# Nanobody substitutions against a Clostridium botulinum phage protein

The target was a phage protein from Clostridium botulinum: MNMKKCTYVAILTQDLECGGYCITFPDFKGCITEGDDIADAYYMAHDALELHLTGMLEDGDEIPSPTDLKDIKLEKGQYTMIVQVEV

The starting nanobody, numbered sequentially along the chain: QVQLVESGGGSVQAGGSLRLSCAASGSISSNYQMGWYRQAPGKQRELVAAINSRGDPYYADFVKGRFTISRDNAKNTVYLQMNSLKPEDTAVYYCKAREEASIDGDPLPKYWGQGTQVTVSS

Predicted complex (target, then binder):
């Protein structure tokens, strides 16, 4: 049994041109996705993070420690979401 | 380019069942999420269920275990088994496919089907 619970902050940026949210992870620069609304954004963030972490583990990459929510500076139109995946 | 074709819609009495299918054609990557949305007259389009490339499903709260989403990756097809149908399930059901993540920050490709009508009579 190799499943681990990993928890990271996602940043949701409202995209004025597309009407949805762009989703990024401070701890994973190559992990980017989109959501059409808040509920969709949570599902997409969970999916993207799980996919990214699974790939890193398969490659033997070191998994970064989560950035604390208090250390994230949000710009106008941004929100945070706590995302937990099992890998 | 991906095309999505829905089938399986129709009319059924309350309590009945329908199975929707959505076949994807064209070039589709291994990391596509597929799902179903619905839109009733005068309402906003809402997510019903989605399933990612690894087979993990998500359901809207109103589904309450009545619907089951599944996929056959060999056929590039997603299914929605709809049981215990209610008149409030009456809507046009749309299939959607989209890439799960972007490497370079470009907008993710998204594709919609034409929709299939589901009508549930009391």
């Amino acid at each position: 049994m190799n499943m681990k619970k990993c928890t990271y902050v996602a940043i949701l940026t409202q995209d004025l041109e597309c009407g949805g949210y762009c989703i990024t992870f401070p701890d994973f620069k190559g992990c980017i996705t989109e959501g059409d609304d808040i509920a969709d954004a949570y599902y997409m963030a969970h999916d993207a993070l799980e996919l990214h972490l699974t790939g890193m583990l398969e490659d033997g990459d070191e998994i970064p420690s989560p950035t604390d929510l208090k250390d994230i500076k949000l710009e106008k139109g941004q929100y945070t979401m706590i995302v937990q995946v099992e890998v | 380019q991906v095309q999505l074709v829905e089938s399986g819609g129709g009319s059924v009495q309350a309590g009945g069942s329908l199975r929707l299918s959505c076949a994807a054609s064209g070039s589709i990557s291994s990391n596509y999420q597929m799902g179903w949305y619905r839109q009733a007259p005068g309402k906003q389009r809402e997510l019903v269920a989605a399933i990612n490339s690894r087979g993990d499903p998500y359901y809207a709260d109103f589904v309450k275990g009545r619907f089951t989403i599944s996929r056959d990756n060999a056929k590039n097809t997603v299914y929605l088994q709809m049981n215990s149908l209610k008149p409030e399930d009456t809507a046009v059901y749309y299939c959607k496919a989209r890439e799960e993540a972007s490497i370079d920050g470009d907008p993710l490709p998204k594709y919609w089907g034409q929709g299939t009508q589901v009508t549930v009579s009391s």

All structures and binding effects here were computed and would need confirming by experiment.

## Arg98→Tyr and Gly105→Ser

Engineered into the starting nanobody, the first parent, Arg98→Tyr and Gly105→Ser were predicted to loosen binding. In CDR3, Arg98 had formed salt bridges with the target's Asp36 and Asp40 and lain against Met44, while Gly105 only grazed Ile32. The variant could not be placed reliably. Losing a positive charge beside those carboxylates is a plausible cause, though the serine may have contributed.

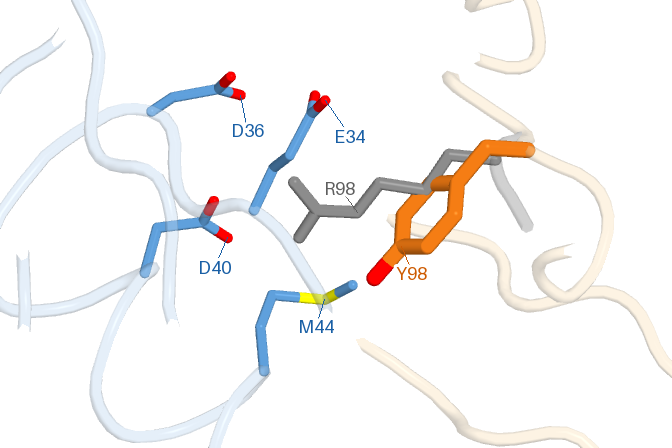
Arg98→Tyr laid onto the parent's pose near target Asp36, Asp40 and Met44, with the old side chain gray, the new one orange and target residues blue. In every panel, a dashed line is a polar contact in that particular model; the text goes by what most predictions agree on, which may be fewer bonds.

## Asp56→Glu and Ser102→Val

With Asp56→Glu and Ser102→Val, the modelled binder gripped the target worse. Asp56 in CDR2 had made a backbone hydrogen bond with the target's Tyr43 and sat near the like-charged Glu50; glutamate kept that charge. Ser102 in CDR3 had paired backbone to backbone with target Ile32, a geometry that branched valine might disturb. No dependable pose emerged to test this.

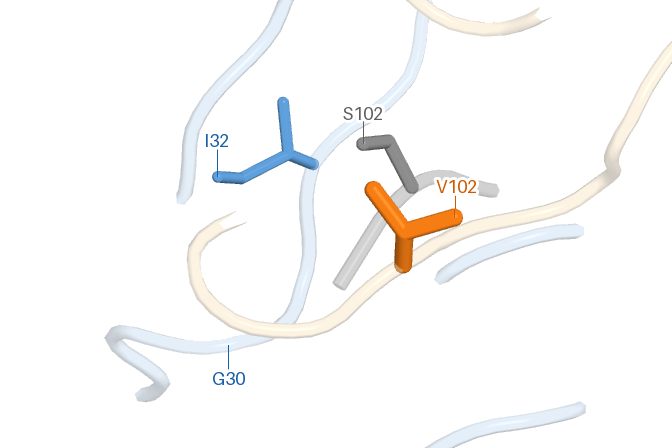
Ser102→Val beside target Gly30 and Ile32.

## Tyr58→Phe and Ala101→Glu

The Tyr58→Phe, Ala101→Glu variant was predicted to bind less avidly than the parent. Tyr58 in CDR2 had rested on the target's Tyr43, and phenylalanine removed only its hydroxyl. Ala101 in CDR3 had lightly touched target Ile32, Thr33 and Ala48. The pose was uncertain, but a carboxylate seems poorly suited to that largely nonpolar spot on an acidic protein.

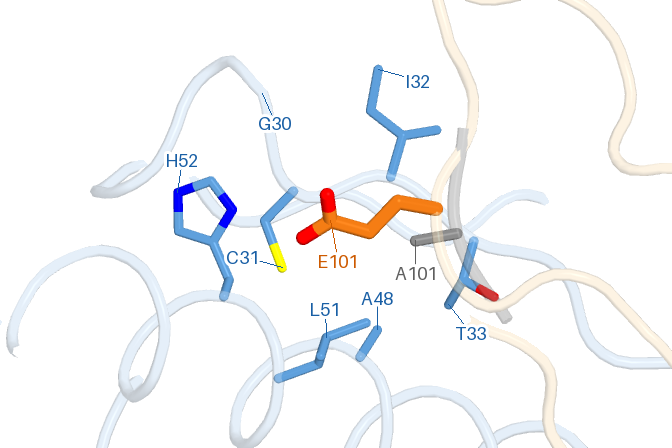
Ala101→Glu among target Ile32, Thr33, Ala48 and Leu51.

## Gln33→Ser and Asn52→Lys

Introducing Gln33→Ser and Asn52→Lys weakened predicted binding. Gln33 in CDR1 had leaned on the target's Tyr43, and Asn52 in CDR2 had hydrogen-bonded to Tyr43 and Asp47. Lysine might look attractive beside an aspartate, but it cannot reproduce a short amide's bonding geometry, and serine offers less reach than glutamine. Either could explain why no convincing complex was found.

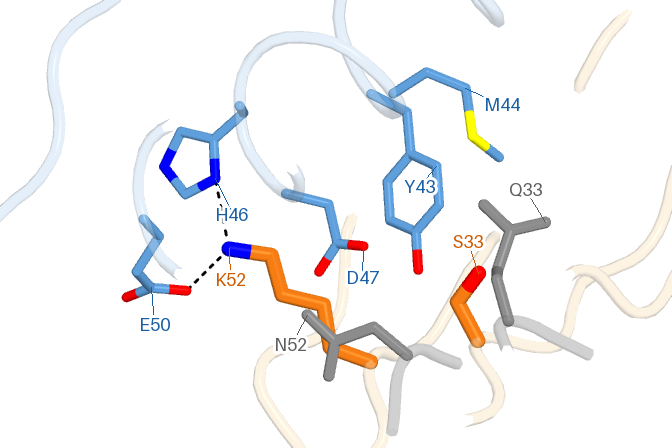
Asn52→Lys and Gln33→Ser near target Tyr43, Met44 and Asp47.

## Arg54→Met and Ser102→Thr

Carrying Arg54→Met and Ser102→Thr, the binder was expected to hold the target less well. Arg54 in CDR2 had formed salt bridges with the target's Asp47 and Glu50, bonded to the Asp47 backbone and lain along Glu50 and Leu51. Methionine could keep only the packing, while threonine again put a branched residue at the backbone pairing with Ile32. With no settled pose, their effects could not be separated.

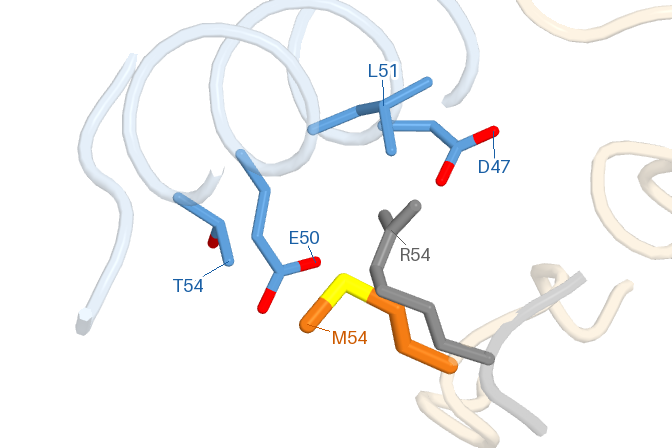
Arg54→Met beside target Asp47, Glu50 and Leu51.

## Gln33→Tyr and Lys96→Arg

The Gln33→Tyr, Lys96→Arg variant was predicted to bind more weakly than the parent. Lys96 in CDR3 had paired with the target's Asp36, and arginine preserved the charge, while tyrosine put a ring where Gln33 had met target Tyr43. Both side chains grew, so crowding is conceivable, but the placement was too doubtful to show it.

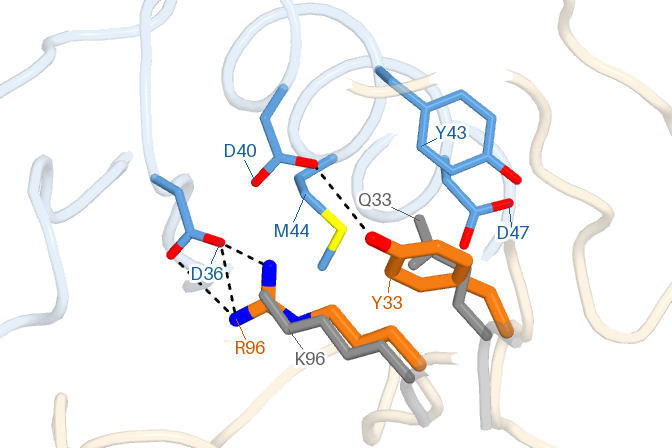
Gln33→Tyr and Lys96→Arg near target Asp36, Asp40 and Tyr43.

## Arg54→Leu and Tyr58→Arg

Built into the parent, Arg54→Leu and Tyr58→Arg tightened predicted binding. Leu54 gave up arginine's salt bridges and packed against Glu50 and Thr54 on the target helix, while Arg58 took over the contact with Tyr43. Elsewhere, the binder's Asn52 gained a hydrogen bond to Glu50, Ala101 settled against Ala48, and Glu100 no longer sat close to the like-charged Asp47.

The salt bridges at position 54 were evidently dispensable in this pairing, which moved a positive charge along CDR2 and may have let the loops seat better. Neither substitution could be credited alone, and this design became the parent.

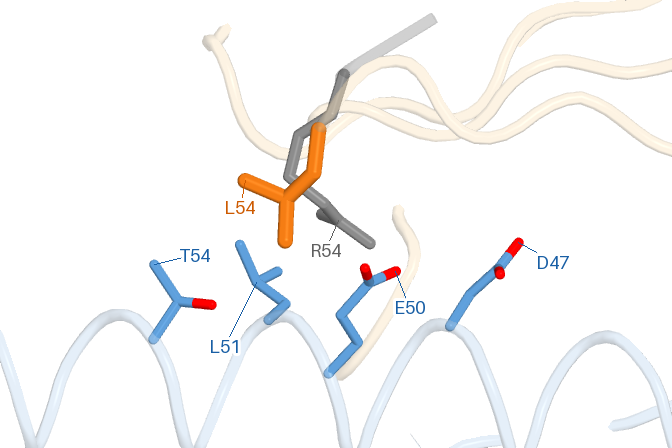
Arg54→Leu beside target Asp47, Glu50, Leu51 and Thr54.

## Gln33→Ile and Leu54→Asn

With Gln33→Ile and Leu54→Asn, the predicted grip was far worse. In the new parent, Gln33 only brushed the target's Met44 and Asp47, and isoleucine removed a polar group near that carboxylate. Asparagine replaced leucine's nonpolar surface against Glu50 and Thr54 with an amide. Both changes may have been mismatches, though no trustworthy pose was obtained.

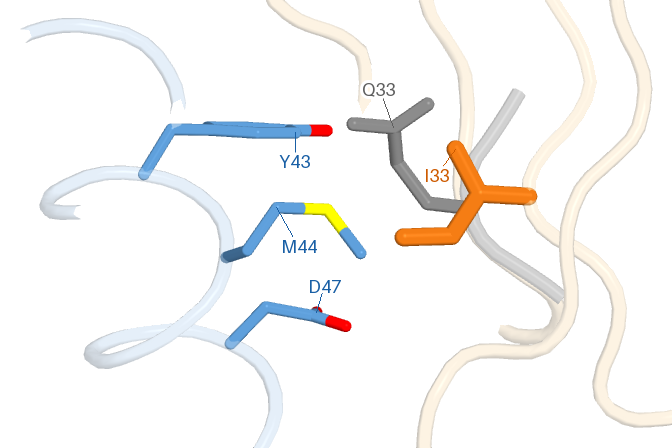
Gln33→Ile near target Tyr43, Met44 and Asp47.

## Gln33→Ile and Glu100→Arg

The Gln33→Ile, Glu100→Arg variant was expected to bind far less avidly than the parent, and its position on the target was unresolved. Glu100 in CDR3 had made a backbone hydrogen bond with the target's Thr33. Arginine should in principle suit an acidic surface, but any such benefit failed to show alongside Ile33.

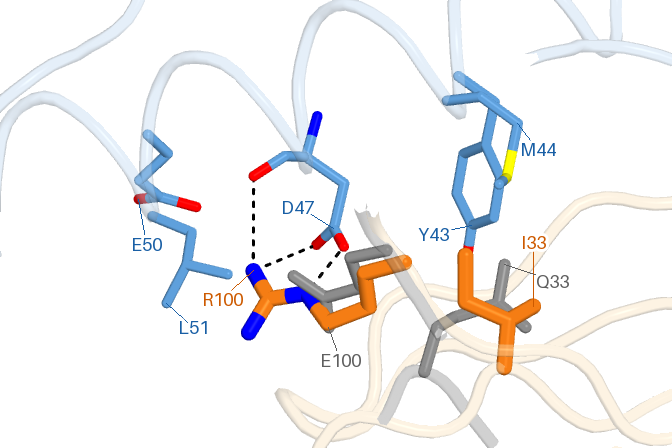
Glu100→Arg and Gln33→Ile near target Met44, Asp47 and Glu50.

## Leu54→Asn and Glu100→Arg

Engineered together, Leu54→Asn and Glu100→Arg sharply loosened predicted binding, again leaving no credible pose. They altered the residue packing on the target's Glu50 and Thr54 and the one bonded to Thr33. Every pairing of Ile33, Asn54 and Arg100 had now fared badly, suggesting that no single one of these substitutions accounted for all the losses.

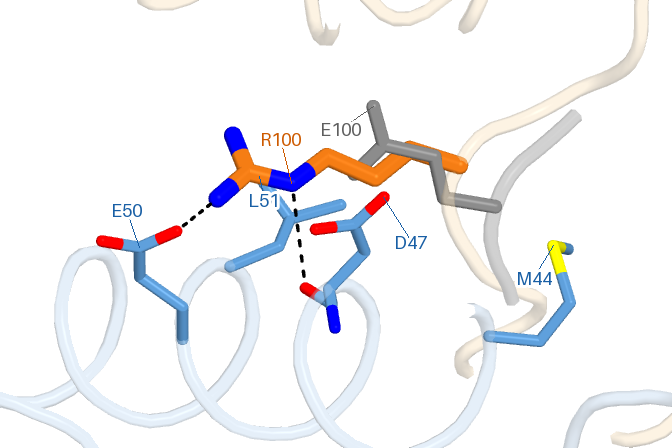
Glu100→Arg near target Met44, Asp47, Glu50 and Leu51.

## Gln33→Arg and Arg98→Glu

With Gln33→Arg and Arg98→Glu, the modelled hold on the target was much poorer. In this parent, Arg98 paired with the target's Asp40 and rested on Met44, so glutamate probably turned attraction into repulsion. Arginine at position 33, near Met44 and Asp47, did not compensate and may have added crowding. The complex could not be modelled with confidence.

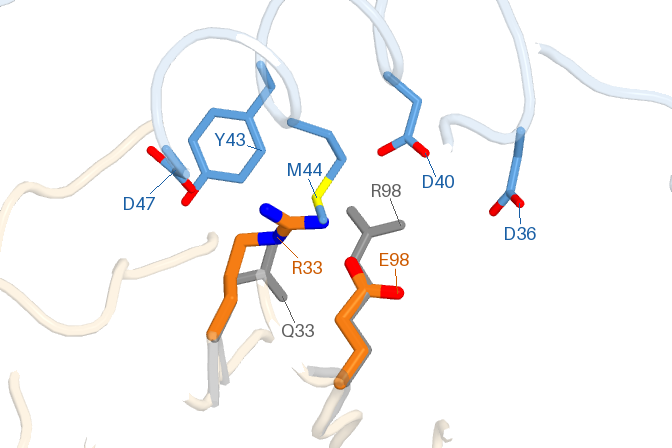
Arg98→Glu and Gln33→Arg laid onto the parent's pose near target Asp36, Asp40, Met44 and Asp47.

## Leu54→Met and Lys96→Val

The Leu54→Met, Lys96→Val variant was expected to bind far more weakly than the parent. Methionine kept a nonpolar, though more flexible, residue where leucine had met the target's Glu50 and Thr54. Valine could not maintain the salt bridge from Lys96 to Asp36. That was the more drastic chemical change, but without a reliable pose the cause stayed open.

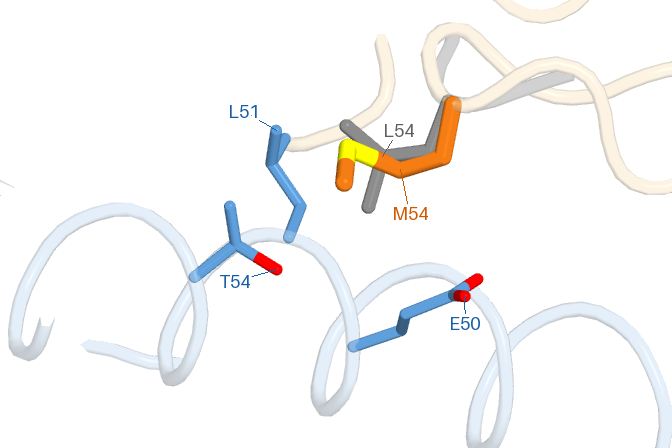
Leu54→Met laid onto the parent's pose beside target Glu50, Leu51 and Thr54.

## Asn52→Tyr and Leu54→Lys

Placed in the parent, Asn52→Tyr and Leu54→Lys loosened predicted binding. Asn52 had hydrogen-bonded to the target's Asp47 and Glu50; Tyr52 instead bonded to Asp40 and packed on Tyr43 and Met44. Lys54 traded leucine's packing for a salt bridge to Glu50.

The whole nanobody shifted. Its Arg58 left Tyr43 for target Asp37, its Asp56 moved onto Tyr43, and its framework Tyr37 bonded to Asp36, while Leu108 in CDR3 lost its backbone hydrogen bond to Glu34. The new contacts apparently did not repay the loss of the earlier fit.

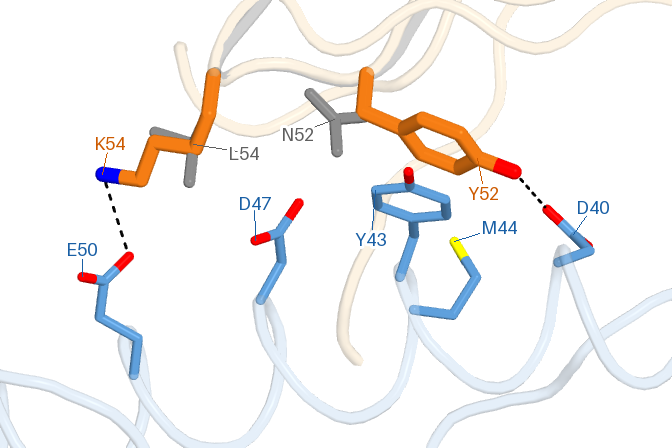
Asn52→Tyr and Leu54→Lys, with the parent laid onto the new pose, near target Asp40, Tyr43, Met44 and Glu50.

## Leu54→Phe and Asp104→Tyr

With Leu54→Phe and Asp104→Tyr, the computed grip was worse. Phe54 still packed on the target's Glu50 but touched Leu51 in place of Thr54. Asp104 in CDR3 had skimmed Ile32, and Tyr104 found no lasting partner. Although the binder's Arg58 gained a salt bridge to Asp40, Asn52 lost its bond to Glu50, Leu108 came away from Glu34, and Glu100 again approached Asp47. One of the rings, or both, may have unseated the loops.

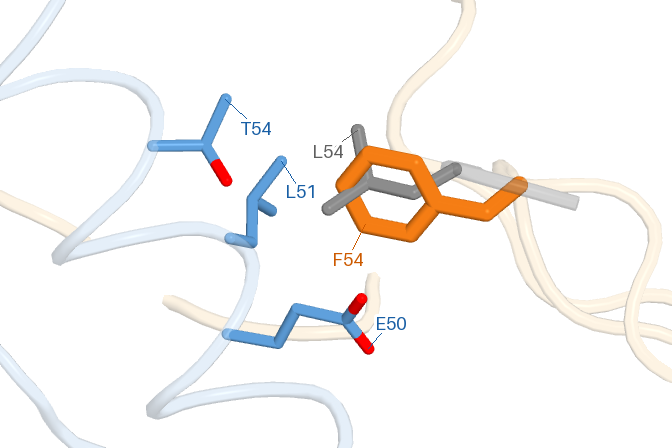
Leu54→Phe beside target Glu50, Leu51 and Thr54.

## Ala101→Val and Pro109→Lys

The Ala101→Val, Pro109→Lys variant was predicted to bind far more avidly than the parent. Val101 kept alanine's contact with the target's Ala48, and neighbouring Ser102 now packed against Ile32. Valine may have filled this nonpolar spot more fully. Position 109, also in CDR3, made no persistent target contact before or after, so lysine could have helped through loop conformation or long-range attraction to the acidic target. These modest contact changes did not fully explain so large a gain. Both substitutions were carried forward in the new parent.

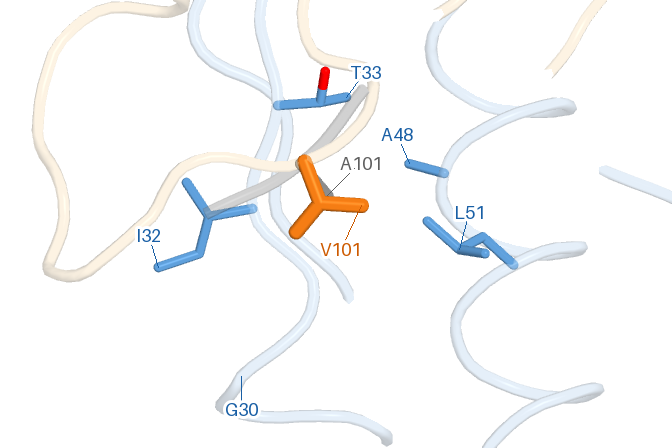
Ala101→Val among target Ile32, Thr33, Ala48 and Leu51.

## Gln33→Pro and Glu100→Arg

Engineered into this parent, Gln33→Pro and Glu100→Arg greatly weakened predicted binding and left the pose undetermined. Gln33 had by now formed a hydrogen bond to the target's Asp47, which proline could not keep, and proline may also have distorted its backbone. Arginine again replaced the glutamate whose backbone bonded to Thr33, so both were suspects.

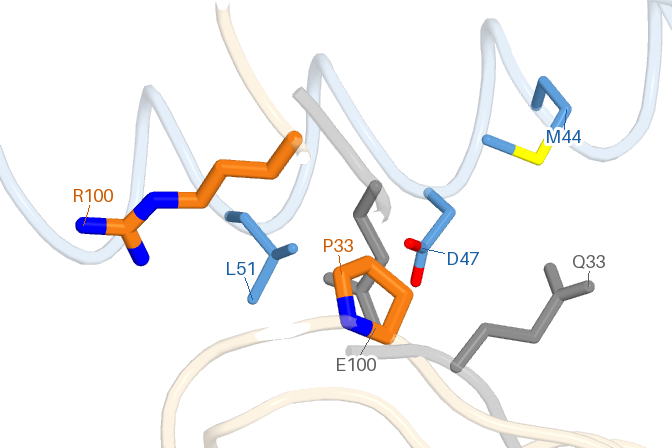
Glu100→Arg and Gln33→Pro near target Met44, Asp47 and Leu51.

## The final design and what the target wants

The best design carried Arg54→Leu, Tyr58→Arg, Ala101→Val and Pro109→Lys. It had a confidently modelled interface and was predicted to bind far better than the start.

Its sequence: QVQLVESGGGSVQAGGSLRLSCAASGSISSNYQMGWYRQAPGKQRELVAAINSLGDPRYADFVKGRFTISRDNAKNTVYLQMNSLKPEDTAVYYCKAREEVSIDGDPLKKYWGQGTQVTVSS

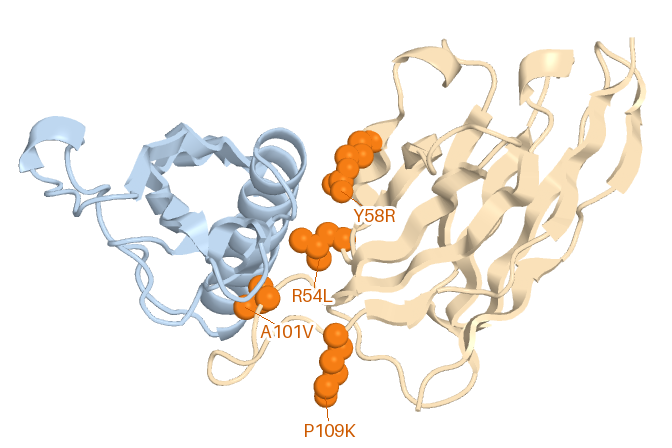
The final complex, with the target pale blue, the binder pale orange and side chains that differ from the start as orange spheres.

The predictions favored a binder that follows the target's Ile32–Glu34 stretch with backbone hydrogen bonds, made here by Glu100, Ser102 and Leu108. The target's Asp36 and Asp40 were best met by positive side chains, supplied by Arg98 and Lys110, and its Asp47 and Glu50 by the neutral amides of Gln33 and Asn52. Packing came from Leu54 against target Glu50 and Thr54, Arg58 against Tyr43 and Val101 against Ala48, with Lys109 making no steady contact.

The predictions disfavored designs that removed the positive charge at binder position 96 or 98, replaced Gln33 or Asn52, branched position 102, or introduced Glu101 or Arg100. At position 54, leucine was the only replacement seen in an improved design. Because substitutions always came in pairs, each preference is an inference. Overall, the models favored compact packing and preserved hydrogen bonds, and a new salt bridge was no guarantee of improvement, even on this acidic surface.